Side-chain changes in a minibinder against a Burkholderia thiol:disulfide interchange protein

The site on this Burkholderia thiol:disulfide interchange protein mixes nonpolar side chains with charged groups and polar backbone. A binder must cover the nonpolar surface while making up for the water that polar groups lose on burial. All structures and binding outcomes described here are computed, not measured.

Target sequence: MASLLPFALAAICDNAHASQEDHLKRILQQKVPELEIGSVSRSPIGGLYEIVANSRIFYSNSTGTYILVGDIINASSQENLTETRLNKMNSAALRDLPLRHAIKIQNGSGKRVISTFFDPNCSFCKKMSRELNKIPDATLYIFLYPVLSQDSVAKSEMILCAEDPSLAWRTWVKK

Starting sequence of the 68-residue binder: LLNELFFPASDDFDEDFKEEEEELERLPEELEEAKDDPEKHEEARDKFIEALKEMMRKSGSGMPLFVQ

Here is the predicted structure of the unmutated complex.
Amino acid sequence: MASLLPFALAAICDNAHASQEDHLKRILQQKVPELEIGSVSRSPIGGLYEIVANSRIFYSNSTGTYILVGDIINASSQENLTETRLNKMNSAALRDLPLRHAIKIQNGSGKRVISTFFDPNCSFCKKMSRELNKIPDATLYIFLYPVLSQDSVAKSEMILCAEDPSLAWRTWVKK
Amino acid sequence: LLNELFFPASDDFDEDFKEEEEELERLPEELEEAKDDPEKHEEARDKFIEALKEMMRKSGSGMPLFVQ
Repeated sequence: MASLLPFALAAICDNAHASQEDHLKRILQQKVPELEIGSVSRSPIGGLYEIVANSRIFYSNSTGTYILVGDIINASSQENLTETRLNKMNSAALRDLPLRHAIKIQNGSGKRVISTFFDPNCSFCKKMSRELNKIPDATLYIFLYPVLSQDSVAKSEMILCAEDPSLAWRTWVKK
Repeated sequence: LLNELFFPASDDFDEDFKEEEEELERLPEELEEAKDDPEKHEEARDKFIEALKEMMRKSGSGMPLFVQ
């Protein structure tokens, strides 16, 4: 009864592919130490690797010599494969977010759900929040991500500890 | 150079977003004009959302707008 060996063969095939992606990942991390690489995998185009880093998708050859910035579009289906991949990643990340810790703002029915991360001292974030508040029939989940300064941490605590954090946030972004 | 590709500068947000801001200024009127047509109202709302998604993407903040 020699039925225990099929498992080992599949593992060997997987290991061979991971070795090339792992090598490319190490090369890119050496070239850009600050880069937050989430994954390296094969792309639909032979010789081109998909690099997920800093919430974006880039492509590279196997040696990390060239970086391609752009989208891969299936010419037959017209599907934007890069956008599809990014949307799948963002949807999975959203499911892991602790929604009870977000500022929740519901407009109308709230049927469209929108989530994002804002630092309270980020001027672009404040402008974006004012525009997001105008969207009808949407529920907003705003996660405070206080990375700009110690004052951002203090502001985030004040807003989240207010009696009405949604009102506190809406008042803050108008200032 | 390579850092600039992965970590783009974001000094001139207002000028970089002129087209999107102009669209955002028109969208409240489009929503009111469509108030009695649910399909057009939803289309106007989705245009608003798409303009905001593009602004977030161009900002280089690395923070996507998650839309469901």

Each variant is made from, and compared with, the reference, meaning the best design up to that point. Residues belong to the binder unless marked as the target's.

1. Taken together, M to F at position 56 and F to Y at position 66 are predicted to favor binding, and the variant becomes the reference. The starting design cannot be placed reliably on the target. Now F56, in helix 3, rests against target F118, F124 and M128, while loop residue Y66 contacts target S91, L94 and S115 and pairs its backbone with that of S115. An aromatic ring plausibly suits the nonpolar cluster, but neither change can be credited separately.

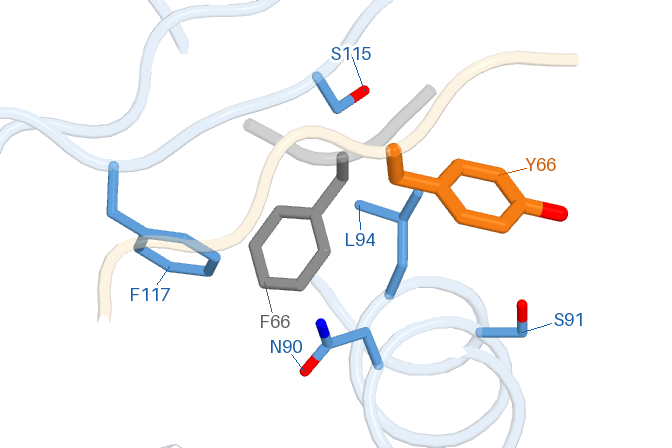
F to Y at position 66 beside target N90, S91, L94, S115 and F117, with the old side chain gray, the new one orange and target residues blue. In every panel, a dashed line is a polar contact in that particular model; the text goes by what most predictions agree on, which may be fewer bonds.

2. The computed verdict on D to S at position 12 and P to L at position 64 is greatly reduced binding, and the reference stands. Both are loop positions. D12 has no consistent target contact, whereas P64 meets target N90 and F117 and hydrogen-bonds through its backbone to target T116. The variant has no reliable placement, perhaps because proline's rigidity shapes this loop, although the changes are not separated.

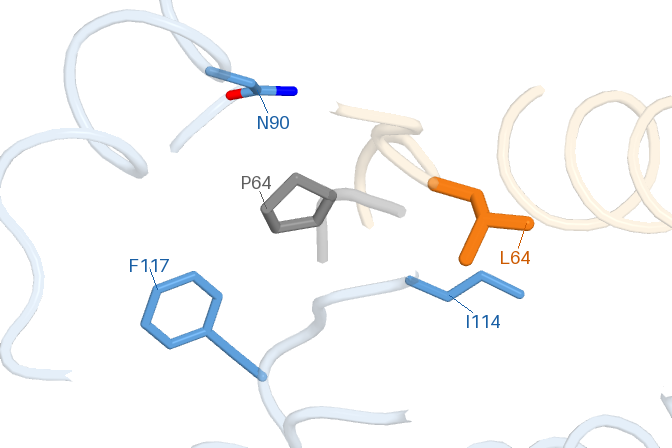
P to L at position 64, overlaid on the reference pose, with target N90, I114 and F117.

3. Changing G to L at position 62 and Q to W at position 68 spares predicted affinity, and neither loop change is kept. L62 lies against target R56, which G62 only grazes. W68 retains the backbone hydrogen bonds to target R112 and V113, adds one to the target N90 backbone, and contacts target L94 and V113. Meanwhile F6 trades target V32, F58 and I67 for N54, which may offset these gains.

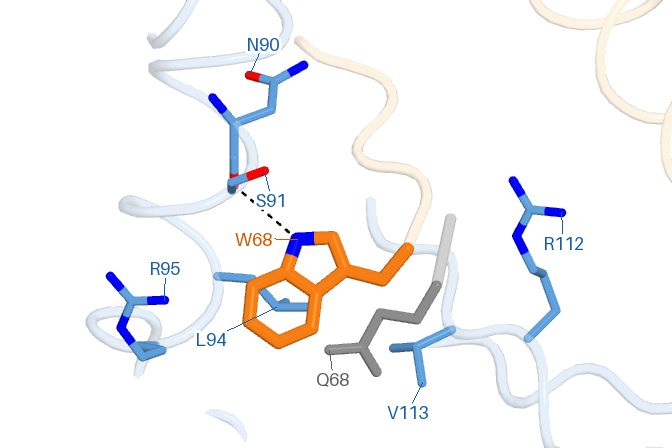
Q to W at position 68, with target N90, L94, R112 and V113.

4. The binder bearing L to F at position 52 and L to S at position 65 is predicted to fall far below the reference and is discarded. In the reference, L52 of helix 3 contacts target E131, L132 and I135, and loop residue L65 contacts target I114, T116 and L132. The variant lacks a dependable bound model. Phenylalanine may crowd this largely aliphatic patch, serine may leave it uncovered, or both.

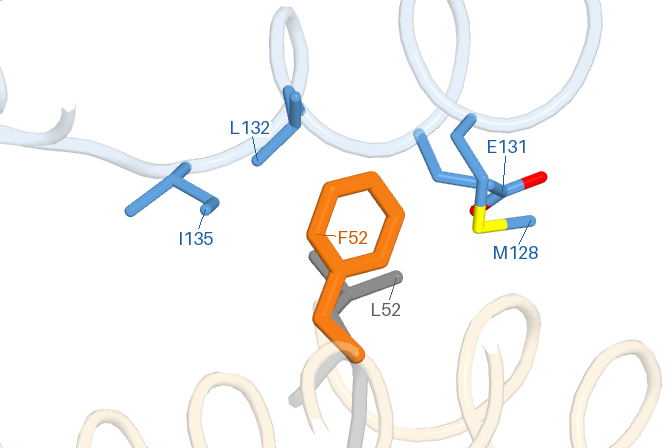
L to F at position 52, overlaid on the reference pose, with target M128, E131, L132 and I135.

5. Introduced together, F to L at position 48 and I to G at position 49 severely compromise modelled affinity and are dropped. In helix 3, F48 meets target K134 and I135, and I49 meets target R112, I114 and I135. The variant's placement is uncertain. Both changes remove nonpolar surface, and glycine may also loosen the helix.

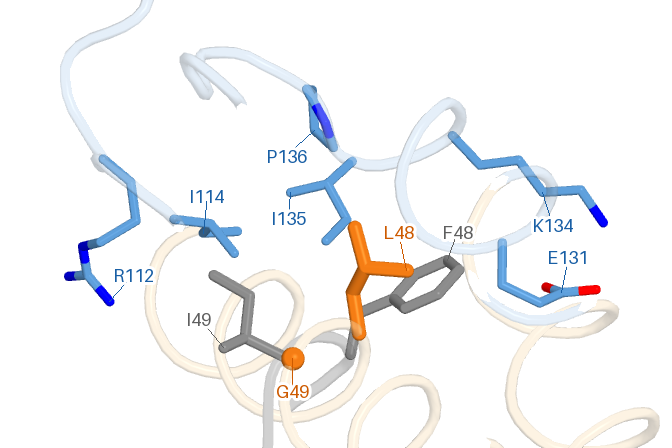
F to L at position 48 and I to G at position 49, overlaid on the reference pose, with target R112, I114, K134 and I135.

6. Taken on its own, F to Y at position 6 appears binding-neutral in the prediction and is not kept. F6, in helix 1, sits among target V32, L35, F58 and I67. Y6 holds no persistent contact, and its neighbors L5 and F7 also lose contacts. The hydroxyl may suit this greasy patch poorly, yet the outcome suggests that the patch contributes little.

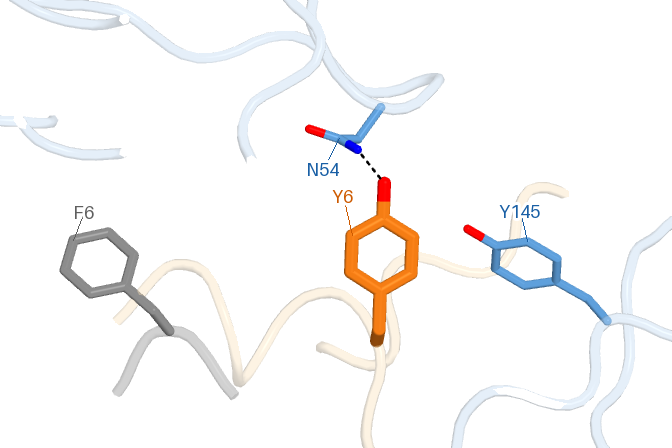
F to Y at position 6, with the old binder overlaid on the new pose, beside target N54 and Y145.

7. The predicted verdict on R to E at position 45, F to Y at 48, M to F at 55 and Q to F at 68 is reduced binding, so the reference stays. In its helix 3, R45 contacts target I135 and P136 near the like-charged target R112, F48 meets target K134 and I135, and M55 meets target M128. Q68 binds through its backbone. Glutamate might complement target R112, but the variant cannot be positioned with confidence, and no single change can be blamed.

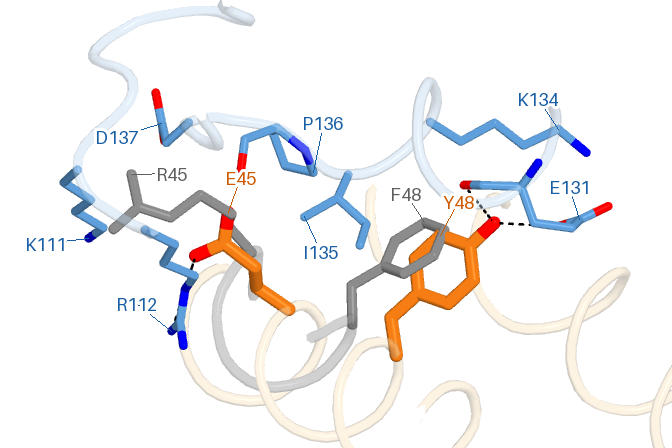
R to E at position 45 and F to Y at position 48, with target R112, E131, K134, I135 and P136.

8. Changing I to L at position 49 compromises predicted affinity, and isoleucine stays. I49 fits against target R112, I114 and I135, whereas L49 yields no trustworthy complex. Because the two are isomers, this spot seems to select for shape, including branching near the backbone.

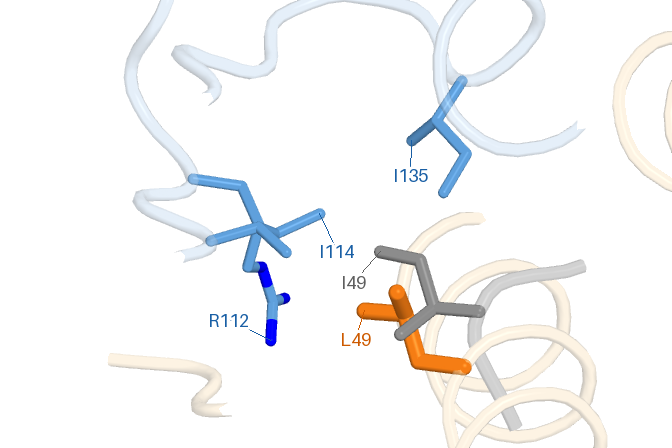
I to L at position 49, with target R112, I114 and I135.

9. The binder bearing F to Y at position 48 is predicted to outperform the reference and replaces it. The ring keeps its contact with target I135 and loses that with target K134. A hydroxyl could suit this partly charged surface, but the contacts here do not explain the gain.

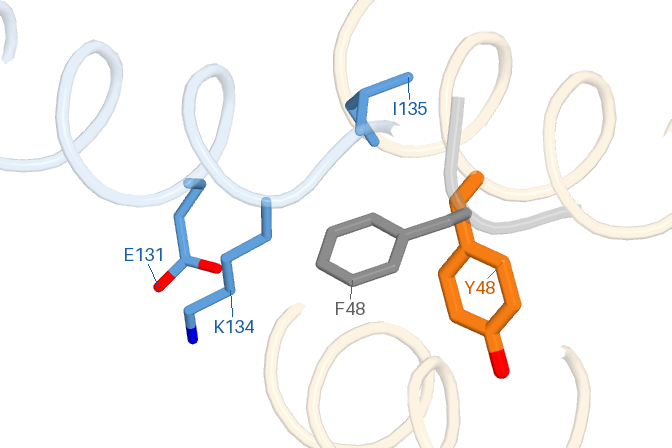
F to Y at position 48, with target E131, K134 and I135.

10. Introduced together, L to F at position 5, F to L at 17, L to M at 31 and L to F at 65 give much lower predicted affinity and are rejected. In the reference, L5 only brushes the target, while F17 and L31 of helix 2 meet target F124 and P136, respectively. L65 lies against target I114 and L132. The variant has no well-defined binding mode. A ring at 65 may be too bulky, though the other changes could contribute.

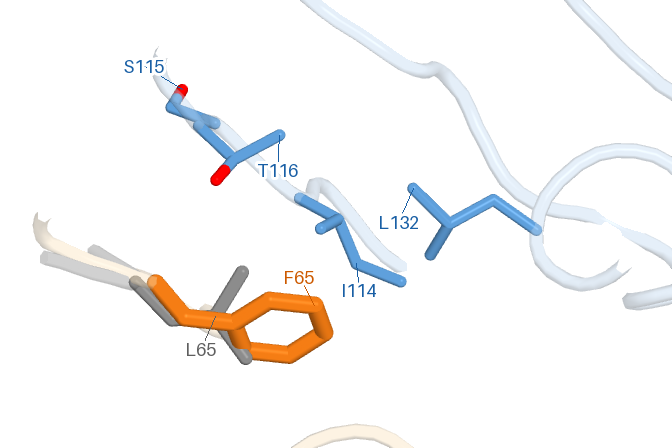
L to F at position 65, with target I114, S115, T116 and L132.

11. Taken together, F to H at position 13, M to W at 55, P to A at 64 and Y to L at 66 strongly disfavor predicted binding, and none is retained. F13 covers target F124, K127 and M128, and M55 also meets target M128. P64 and Y66 both contact target F117, with Y66 extending to target N90, A93, L94 and L97. The variant cannot be placed reliably, possibly because helix and loop contacts are disturbed at once.

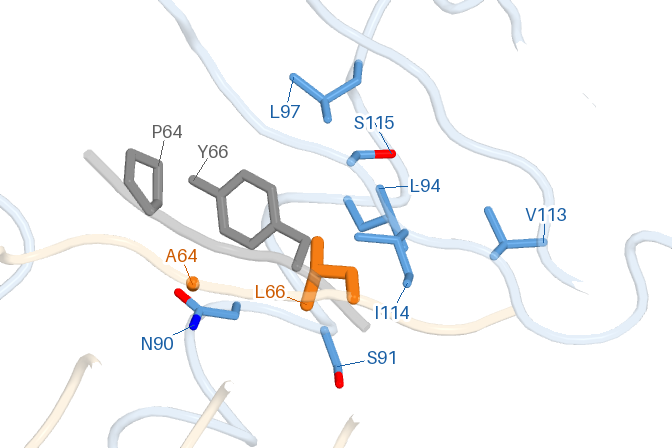
Y to L at position 66 and P to A at position 64, overlaid on the reference pose, with target N90, L94, L97 and S115.

12. The computed verdict on R to Q at position 45 and G to V at position 62 is essentially unchanged binding, and the reference stands. Q45 removes the positive charge near target R112 and keeps the contact with target P136, but not I135. G62 skims target N54 and S55, while V62 finds no stable partner. Contacts lost by L52, P64 and Q68 may cancel any electrostatic relief.

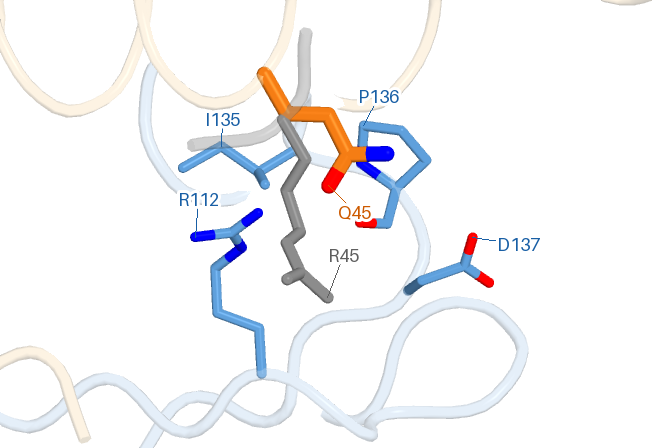
R to Q at position 45, with target R112, I135, P136 and D137.

13. Changing only R to Q at position 45 spares predicted affinity and is not carried forward. Q45 again touches target P136 without I135, and the Q68 backbone loses its hydrogen bond to target R112. Removing the like charge thus seems insufficient by itself.

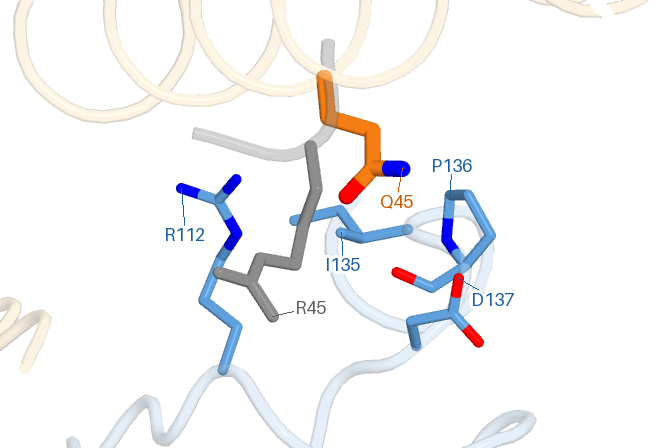
R to Q at position 45, beside target R112, I135, P136 and D137.

14. The binder bearing A to M at position 9, L to I at 31, R to Q at 45 and Q to N at 68 is predicted to outperform the reference and succeeds it. Loop position 9 still lacks a steady contact, and position 31 still meets target P136. N68 keeps only the backbone pairing with target V113. Q45 now hydrogen-bonds to target R112 and D137, and E42 gains a salt bridge to target R112. This polar network may explain the gain, but Q45 alone is neutral, so accompanying changes appear necessary.

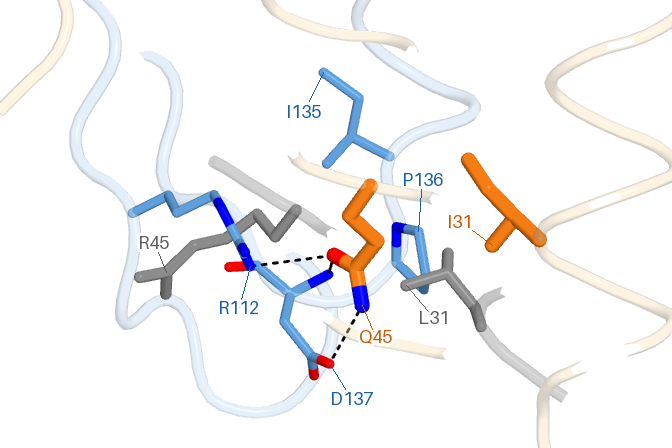
R to Q at position 45 and L to I at position 31, with target R112, I135, P136 and D137.

15. Introduced together, E to K at position 54 and G to V at position 62 improve predicted affinity, and both are kept. K54, in helix 3, lightly touches target E83, whereas E54 has no regular partner. G62 grazes target S55, but V62 rests on target F124. K53 gains a hydrogen bond to target N87, while Q45 loses its bond to target R112. Charge complementarity and nonpolar contact may both help, but V62 brings no gain in variant 12 and cannot be credited alone.

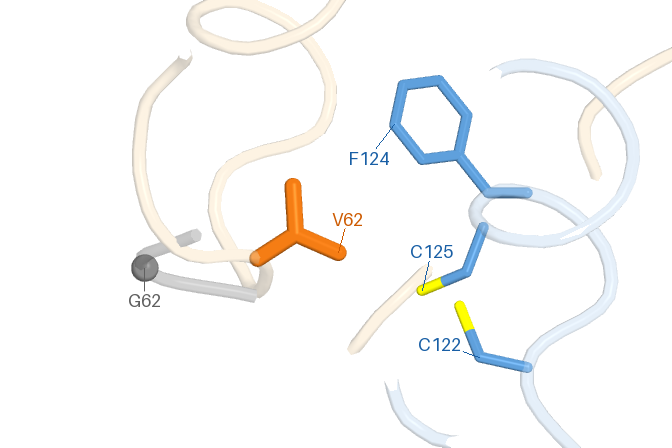
G to V at position 62, with target C122, F124 and C125.

Variant 15 is the best design overall, predicted to bind far better than the start and with a confidently modelled interface. It combines the changes of variants 1, 9, 14 and 15.

Final sequence: LLNELFFPMSDDFDEDFKEEEEELERLPEEIEEAKDDPEKHEEAQDKYIEALKKMFRKSGSVMPLYVN

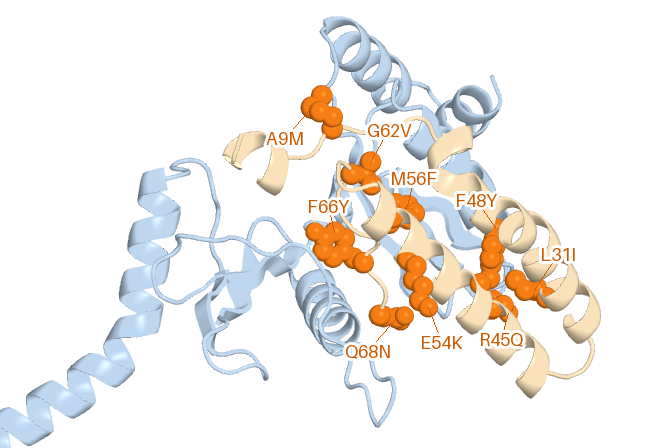
The final complex, with the target pale blue, the binder pale orange and side chains that differ from the start shown as orange spheres.

The predictions favor an interface carried by helix 3 and the C-terminal loop. In the helix, single changes support isoleucine over leucine at 49 and tyrosine over phenylalanine at 48, where Y48 hydrogen-bonds to target E131 in the final model. Combined changes suggest leucine at 52 against target L132, and phenylalanine at 56, alongside F13, F17 and M55, around target F124 and M128. In the loop, they suggest proline at 64, leucine at 65 and tyrosine at 66, with backbone hydrogen bonds to the target strand at V113 and S115.

Around this core, the favored design offers polar partners: Q45 for target D137, E42 and D46 for target K111 and R112, and R57 for target D71 and E83. Positions 6, 62 and 68 appear more tolerant. The predictions argue against shrinking, enlarging or reshaping the aliphatic residues at 49, 52 and 65, and against replacing P64, since every variant that does so fares worse.